# Designing a minibinder for an archaeal NUDIX hydrolase

The target is an archaeal NUDIX hydrolase, or possibly one domain of it. The site consists mostly of β-strands and their neighbouring loops.

Target sequence: MIPIETYKKILDVMPIVCVDLCIRHKGKLLLIKRNNEPEKGKWWLPGGRLLKHETLEQCAWRKLSEETNLENGKILCRVGPYETMFEEAPFDITSGVHSVNVAFLIEVDDISTLKFDTNKQVLQDCKFFK

Starting binder, 70 residues: MTDEDFLFLTLEEILELAEYDLKHGDHKSGYYIARIALDFLIEEAENEGDPEEVEKYKKYMKELEAKYKR

Folding the sequences together gives this model.
Amino acid sequence: MIPIETYKKILDVMPIVCVDLCIRHKGKLLLIKRNNEPEKGKWWLPGGRLLKHETLEQCAWRKLSEETNLENGKILCRVGPYETMFEEAPFDITSGVHSVNVAFLIEVDDISTLKFDTNKQVLQDCKFFK
Amino acid sequence: MTDEDFLFLTLEEILELAEYDLKHGDHKSGYYIARIALDFLIEEAENEGDPEEVEKYKKYMKELEAKYKR
């Protein structure tokens, strides 16, 4: 894990690489509500930053486990790369956040272990919209 | 966490959500999500052998790029 003050400098001057997860269960994909800037209150995909020495798929598996506690998925395909450039950023960074992203479609048959954020309760039942 | 903290949506519903964001000024996030949804919808249509559906989504993707890219 990068020290927070070093990470702030990296975000300020460099693009980062992120992986987003399109987690599919019974024909529907998981979205979560962001609790932090940028885009607080918006519906977004689980995901996170690629670590040094990780492949994109290794990052996808790590973030699946970290973000949702799901372990038994199957990567079906990948789309991207995409560029995102947000003016709003975490950690009081005024230069914004620039990322290059790829998104994985991951099929998960069993979501009984689904759990979010260690500091907040994760709902057992997922709401489905048509 | 409540039911309101996460959703499971179809790709078409995600595209509709992204279109809502685009219409309401959230251009960068809406564009990003719309592109992901469209790319997967195109993949699905190609895998199902539905060239009309592929062309429909590719045309819409080009329209979004012309209007919102960057």

Nothing here is measured: every structure and outcome is a computed prediction.

In the starting model, the binder's short strand (F6 to L9) pairs with the target's backbone at L29 and L31. The binder's first helix lies beside this pairing, and its second crosses target W44, V79 and Y82. Each trial mutates the running best, initially this design.

## Trial 1: E13A/Y32S

Binder E13, in the first helix, has no lasting target contact. Y32, in the second, hydrogen-bonds to target D20 and N101 amid W44, Y82 and T84. How does E13A/Y32S alter recognition of the target?

Predicted recognition worsens greatly, and the pair is dropped. The variant cannot be placed reliably on the target. Losing the large tyrosine ring is the likelier cause, though neither mutation is tested alone.

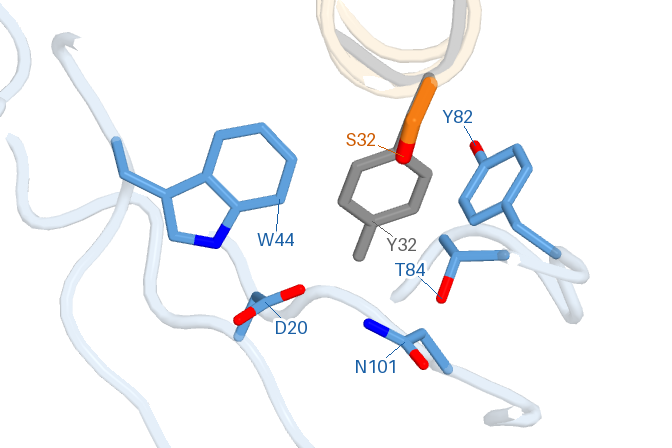
Y32S, overlaid on the earlier pose, with the old side chain gray, the new one orange, and target D20, W44, Y82, T84 and N101 blue. Throughout, dashed lines are the polar contacts of just the one model drawn; the text counts only contacts that most of the models share.

## Trial 2: E13N/D39I

Binder E13 changes again, now with second-helix D39, which touches target V79 and hydrogen-bonds to Y82. Is E13N/D39I beneficial, detrimental or neutral?

Detrimental, by prediction, so the starting design stays. N13 finds no steady partner, and I39 keeps only the V79 contact. Hydrogen bonds to target M85 and N101 also disappear. Isoleucine's inability to hydrogen-bond with Y82 may contribute.

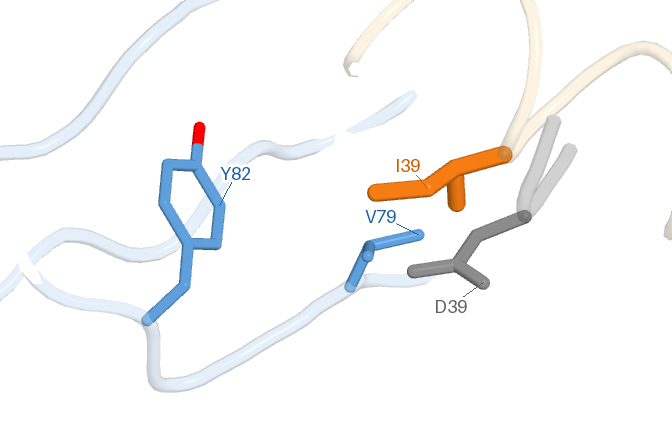
D39I beside target V79 and Y82.

## Trial 3: D3G/E4L/D39E

In the binder's opening loop, D3 grazes target D125, and E4 grazes K33 and W43. Binder D39 meets target V79 and Y82. Should D3G/E4L/D39E bind worse than the running best?

Yes, it is predicted to bind far worse and is discarded. Yet G3's backbone hydrogen-bonds to target N35, L4 reaches I32, F116 and T118, and E39 retains the bond to Y82. These contacts do not explain the loss.

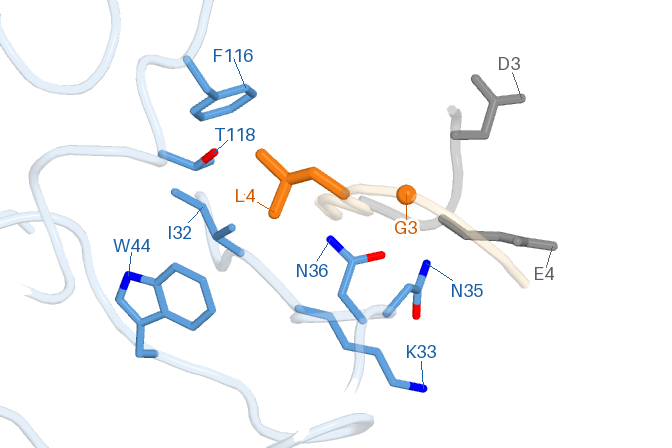
E4L and D3G near target I32, N35, F116 and T118, with the old binder overlaid on the new pose.

## Trial 4: K28E

Binder K28, early in the second helix, hydrogen-bonds to the backbone of target M85. Does K28E affect binding?

It seems to: predicted binding improves, and K28E is carried forward. E28 also bonds to that backbone and settles against target T84, M85 and F86, while binder R70 gains contact with M85. The shorter, acidic side chain probably fits this strand more closely.

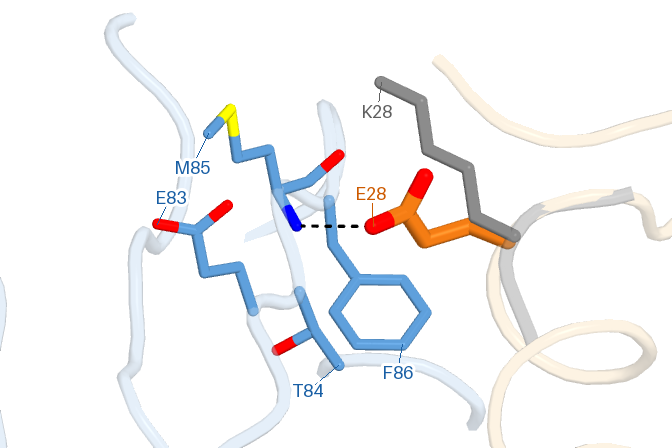
K28E beside target T84, M85 and F86.

## Trial 5: L7F/F8Y

On the binder's strand, L7 pairs with target L31 and touches W43, while F8 rests among target K28, L29, L30, I111 and L114. Is L7F/F8Y a stronger or weaker binder than the running best?

A much weaker one in the prediction, so neither mutation stays. F7 preserves the backbone pairing but trades W43 for target K33, and Y8 loses L29 and L114. A hydroxyl may suit this greasy patch poorly, or the added ring at position 7 may disturb the fit.

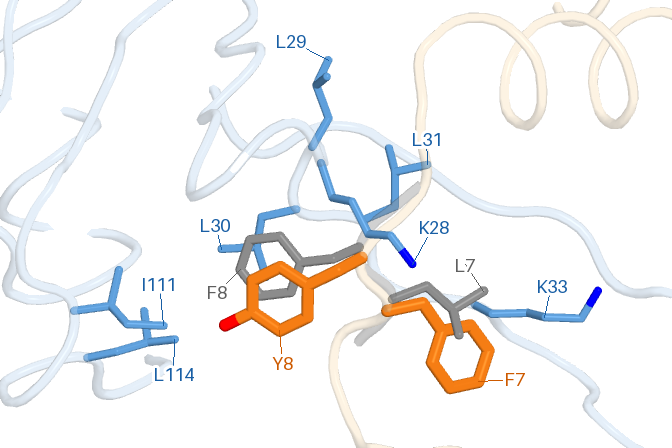
F8Y and L7F with target L29, L30, L31, K33, I111 and L114.

## Trial 6: E4Y

In the running best, binder loop residue E4 only brushes target W43. If E4Y is introduced, is binding predicted to drop?

No, it is predicted to stay about level, and E4 remains. Y4 lies against target I32, K33, R34 and T118 and hydrogen-bonds with R34, N35 and Q121. However, binder M1 loses target F116 and binder L9 loses its packing against L31, so gains and losses may cancel.

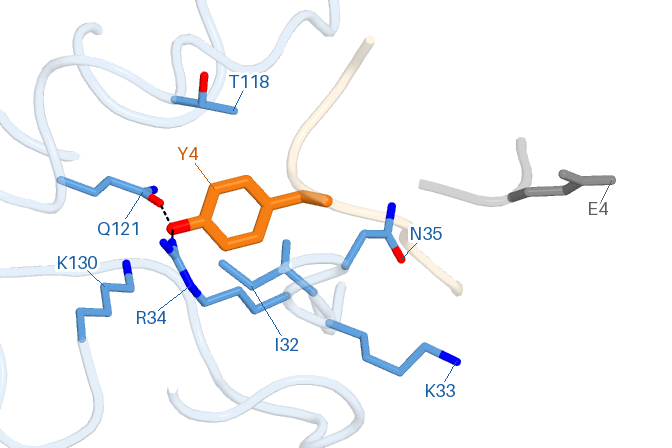
E4Y near target I32, R34, N35, T118 and Q121, with the old binder overlaid on the new pose.

## Trial 7: D5T

Binder D5, just before the strand, now has only glancing contact with target I32, K33 and W43. How does D5T alter recognition?

Predicted recognition is essentially unchanged, and the mutation is left behind. T5 forms a backbone hydrogen bond with target K33, while contact with target F116 and a hydrogen bond to N101 lapse. The starting design makes the same backbone bond with aspartate, so it does not require threonine.

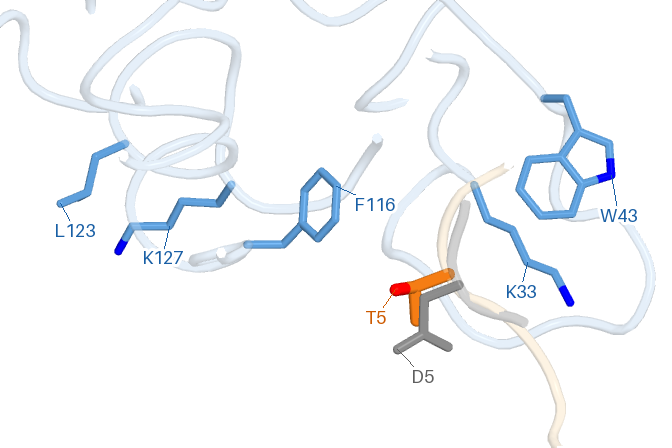
D5T with target K33, W43 and F116.

## Trial 8: E4T/F8I/R70Y

Binder E4 skims target W43, F8 occupies the patch around target L30, I111 and L114, and terminal R70 touches target M85 and bonds to its backbone. Which describes E4T/F8I/R70Y: beneficial, detrimental or neutral?

Strongly detrimental in the model, and all three are rejected. T4 reaches target F116, but I8 retains only target K28, and Y70 has no stable partner. Binder E28 also loses its bond to M85. Loosening both the strand's patch and the M85 contacts plausibly explains the large effect.

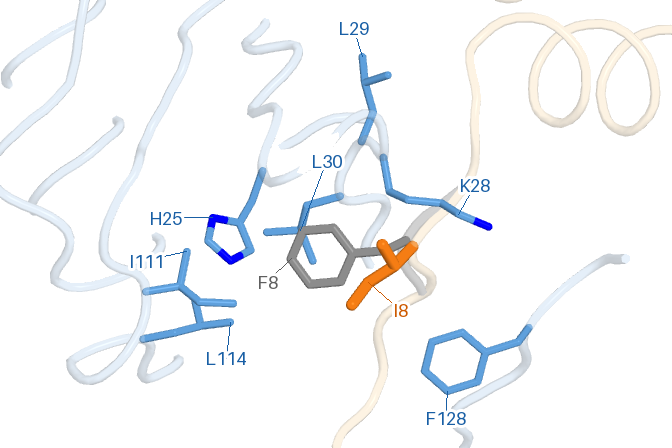
F8I among target K28, L29, L30, I111 and L114.

## Trial 9: E4M/D26Y/E28H

Binder E4 hardly reaches target W43. D26, between the helices, forms a salt bridge with target K42 near the like-charged E39, and binder E28 holds target T84, M85 and F86. Should E4M/D26Y/E28H bind worse than the running best?

Yes, it is expected to bind worse and is set aside. M4 grazes target K33, Y26 leans on K42 and K130 without a salt bridge, and H28 keeps only F86. Losing the polar interactions of either D26 or E28 could be responsible.

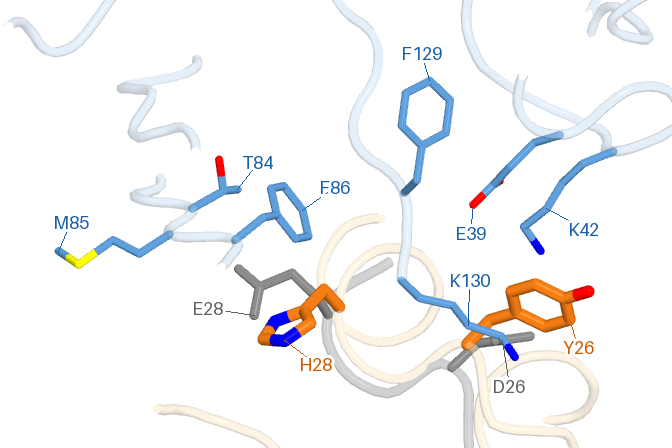
E28H and D26Y with target E39, K42, M85, F86 and K130.

## Trial 10: R70H

The binder's last residue, R70, lies against target M85 and hydrogen-bonds to its backbone. Does R70H affect binding?

It doesn't appear to in the prediction, so R70 stays. H70 still touches M85 but lacks the hydrogen bond, which suggests that this bond contributes little.

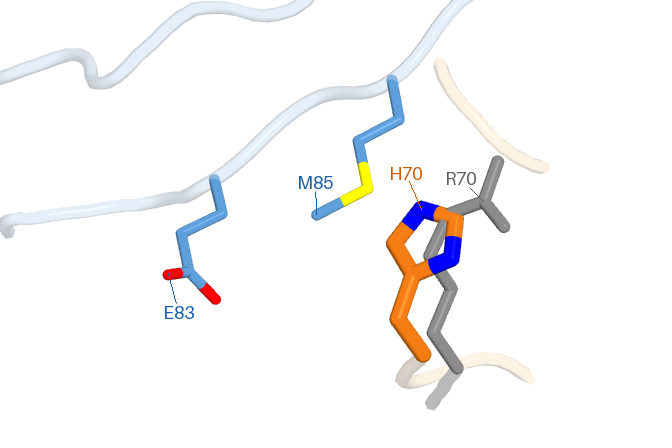
R70H near target E83 and M85.

## Trial 11: E4M

Binder E4, with its faint contact to target W43, now becomes methionine on its own. Does E4M make a stronger binder or a weaker one?

Neither: predicted binding is about equivalent, and E4M is not kept. M4 meets target I32 and binder D3 bonds to target N35, but the L114 contact and N101 hydrogen bond are lost. This points to D26Y, E28H or both as the likely problem in trial 9.

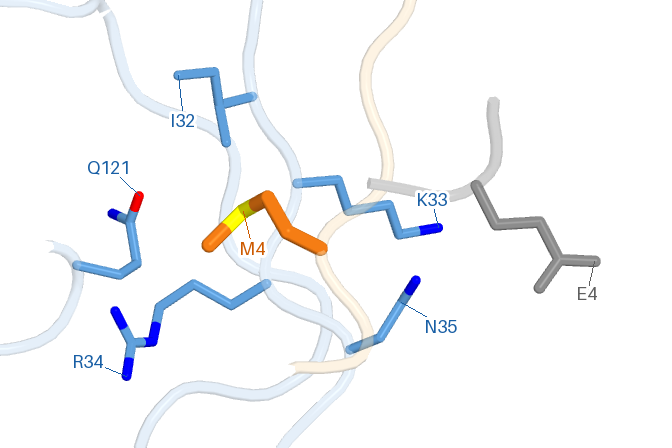
E4M near target I32, K33 and N35, with the old binder overlaid on the new pose.

## Trial 12: L11K/L17I

In the binder's first helix, L11 rests on target L29, while L17 lightly touches target L31 and W43. With L11K/L17I, is binding predicted to drop?

Yes, it is predicted to drop sharply, and the pair is discarded. I17 contacts W43, but K11 leaves L29 and sits near target R24, whose salt bridge with binder E44 disappears. Replacing a hydrophobic contact with repulsion between positive charges is the likely cost.

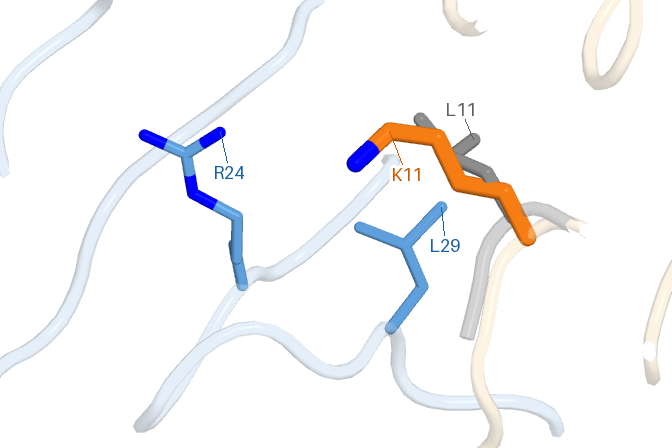
L11K beside target R24 and L29.

## Trial 13: E4D/F8W

Binder E4 sits at the fringe of target W43, and strand residue F8 contacts target K28, L29, L30, I111 and L114. How does E4D/F8W alter recognition?

Predicted recognition improves, and both mutations join the running best. D4 remains peripheral. W8 adds target H25 and gives up L114, while binder Y32 loses its bond to N101. The broader ring probably fills the patch better, although its effect is not separated from that of E4D.

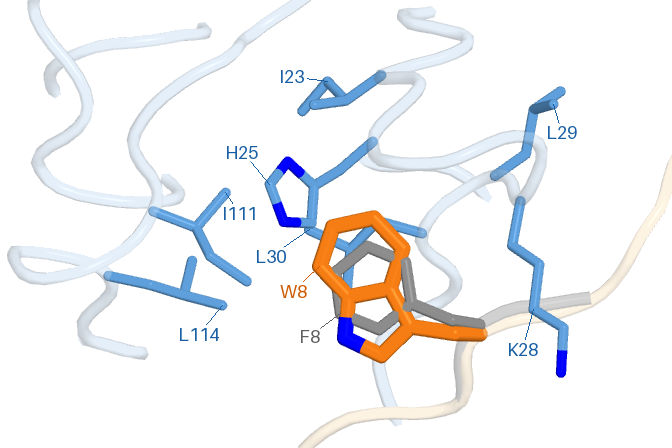
F8W among target I23, H25, K28, L29, L30, I111 and L114.

## Trial 14: L17V/R35M/F40L

Binder L17 brushes target L31 and W43. On the second helix, R35 lies against target Y82, and F40 against C22, C77, V79 and L105. Is L17V/R35M/F40L beneficial, detrimental or neutral?

Beneficial, by prediction, and all three are carried forward. V17 engages W43, M35 keeps Y82, and L40 retains the old partners except C77. Binder I14 also gains target L31. Smaller hydrophobic side chains may let the helices seat better, but no single mutation can take the credit.

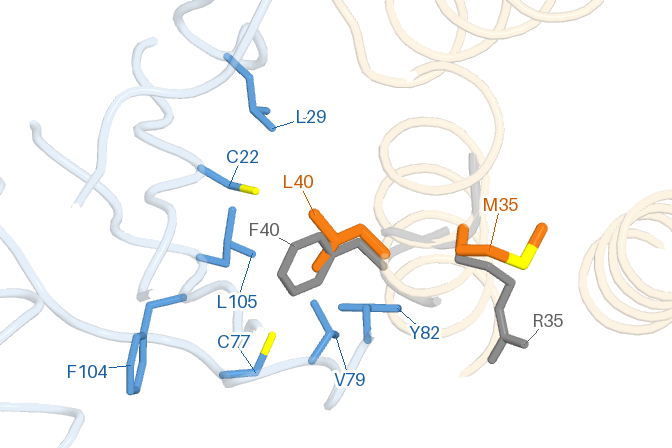
F40L and R35M with target C22, C77, V79, Y82 and L105.

## Trial 15: I33F

Binder I33, in the second helix, sits against target W44 and L45. Should I33F bind worse than the running best?

No, it is expected to bind about the same, and I33 is retained. F33 keeps both partners and reaches target F128, but binder W8, I14 and V17 lose target I23, L31 and W43 respectively. The extra bulk seems simply to redistribute the packing.

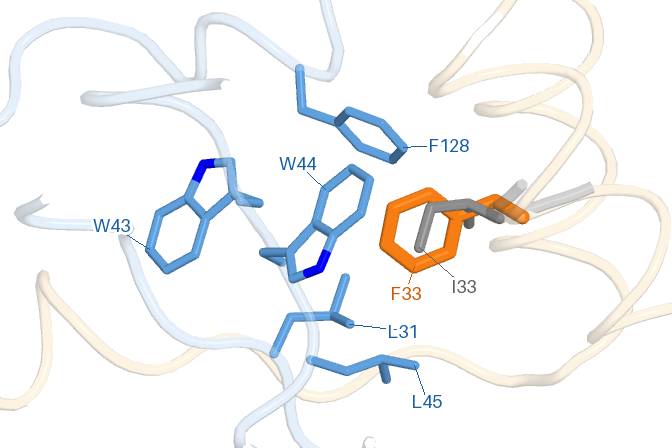
I33F near target W44, L45 and F128.

## Trial 16: F6M/E28F

Binder F6, on the strand, covers target L30, I32 and F116. Binder E28 touches target M85 and F86 and bonds to the M85 backbone. Does F6M/E28F affect binding?

It seems to: predicted binding weakens, and the pair is dropped. M6 exchanges I32 for target L114. F28 touches T84 and F86, but neither it nor binder R70 now bonds to M85. Losing the ring at position 6, the polar group at position 28, or both may be the cause.

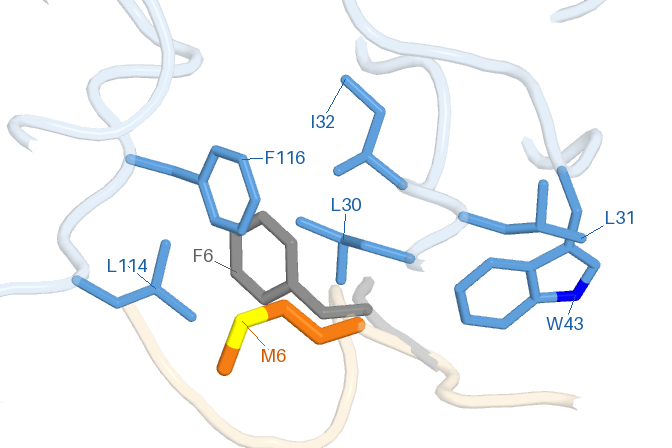
F6M among target L30, I32, L114 and F116.

## The resulting design

The overall best is the design from trial 14, carrying E4D/F8W/L17V/K28E/R35M/F40L. It is predicted to bind far better than the start, and its interface is modelled with confidence.

Final sequence: MTDDDFLWLTLEEILEVAEYDLKHGDHESGYYIAMIALDLLIEEAENEGDPEEVEKYKKYMKELEAKYKR

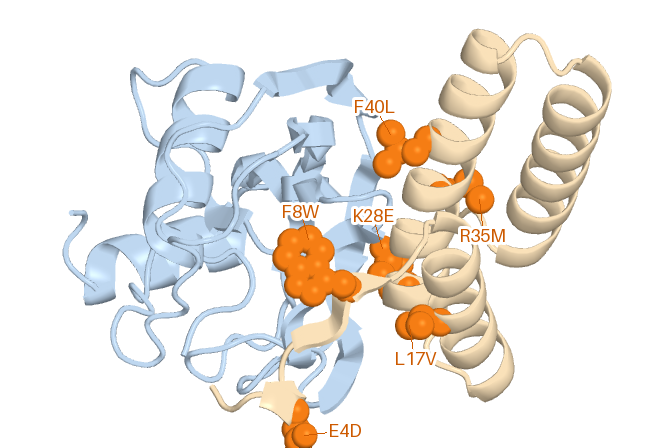
The final complex, with the target pale blue, the binder pale orange and side chains that differ from the start as orange spheres.

## What this target wants from a binder

The predictions favor a binder strand paired with target L29 and L31 and carrying hydrophobic side chains: F6, L7 and a large aromatic at position 8. Tryptophan appears there in the best design, whereas combinations containing tyrosine or isoleucine fare far worse.

Along the binder's second helix, they favor glutamate at position 28 beside target M85, the only improvement isolated to one mutation. The best model also keeps Y32 bonded to target D20 and D39 bonded to target Y82. Modest hydrophobic side chains occupy binder positions 11, 17, 33, 35 and 40, and acidic D26 and E44 pair with target K42 and R24.

The combined mutations suggest avoiding a small residue at binder position 32, a positive charge at 11, and rings at 26 or 28. Extra contacts from binder position 4, or from a larger side chain at 33, bring no predicted gain by themselves.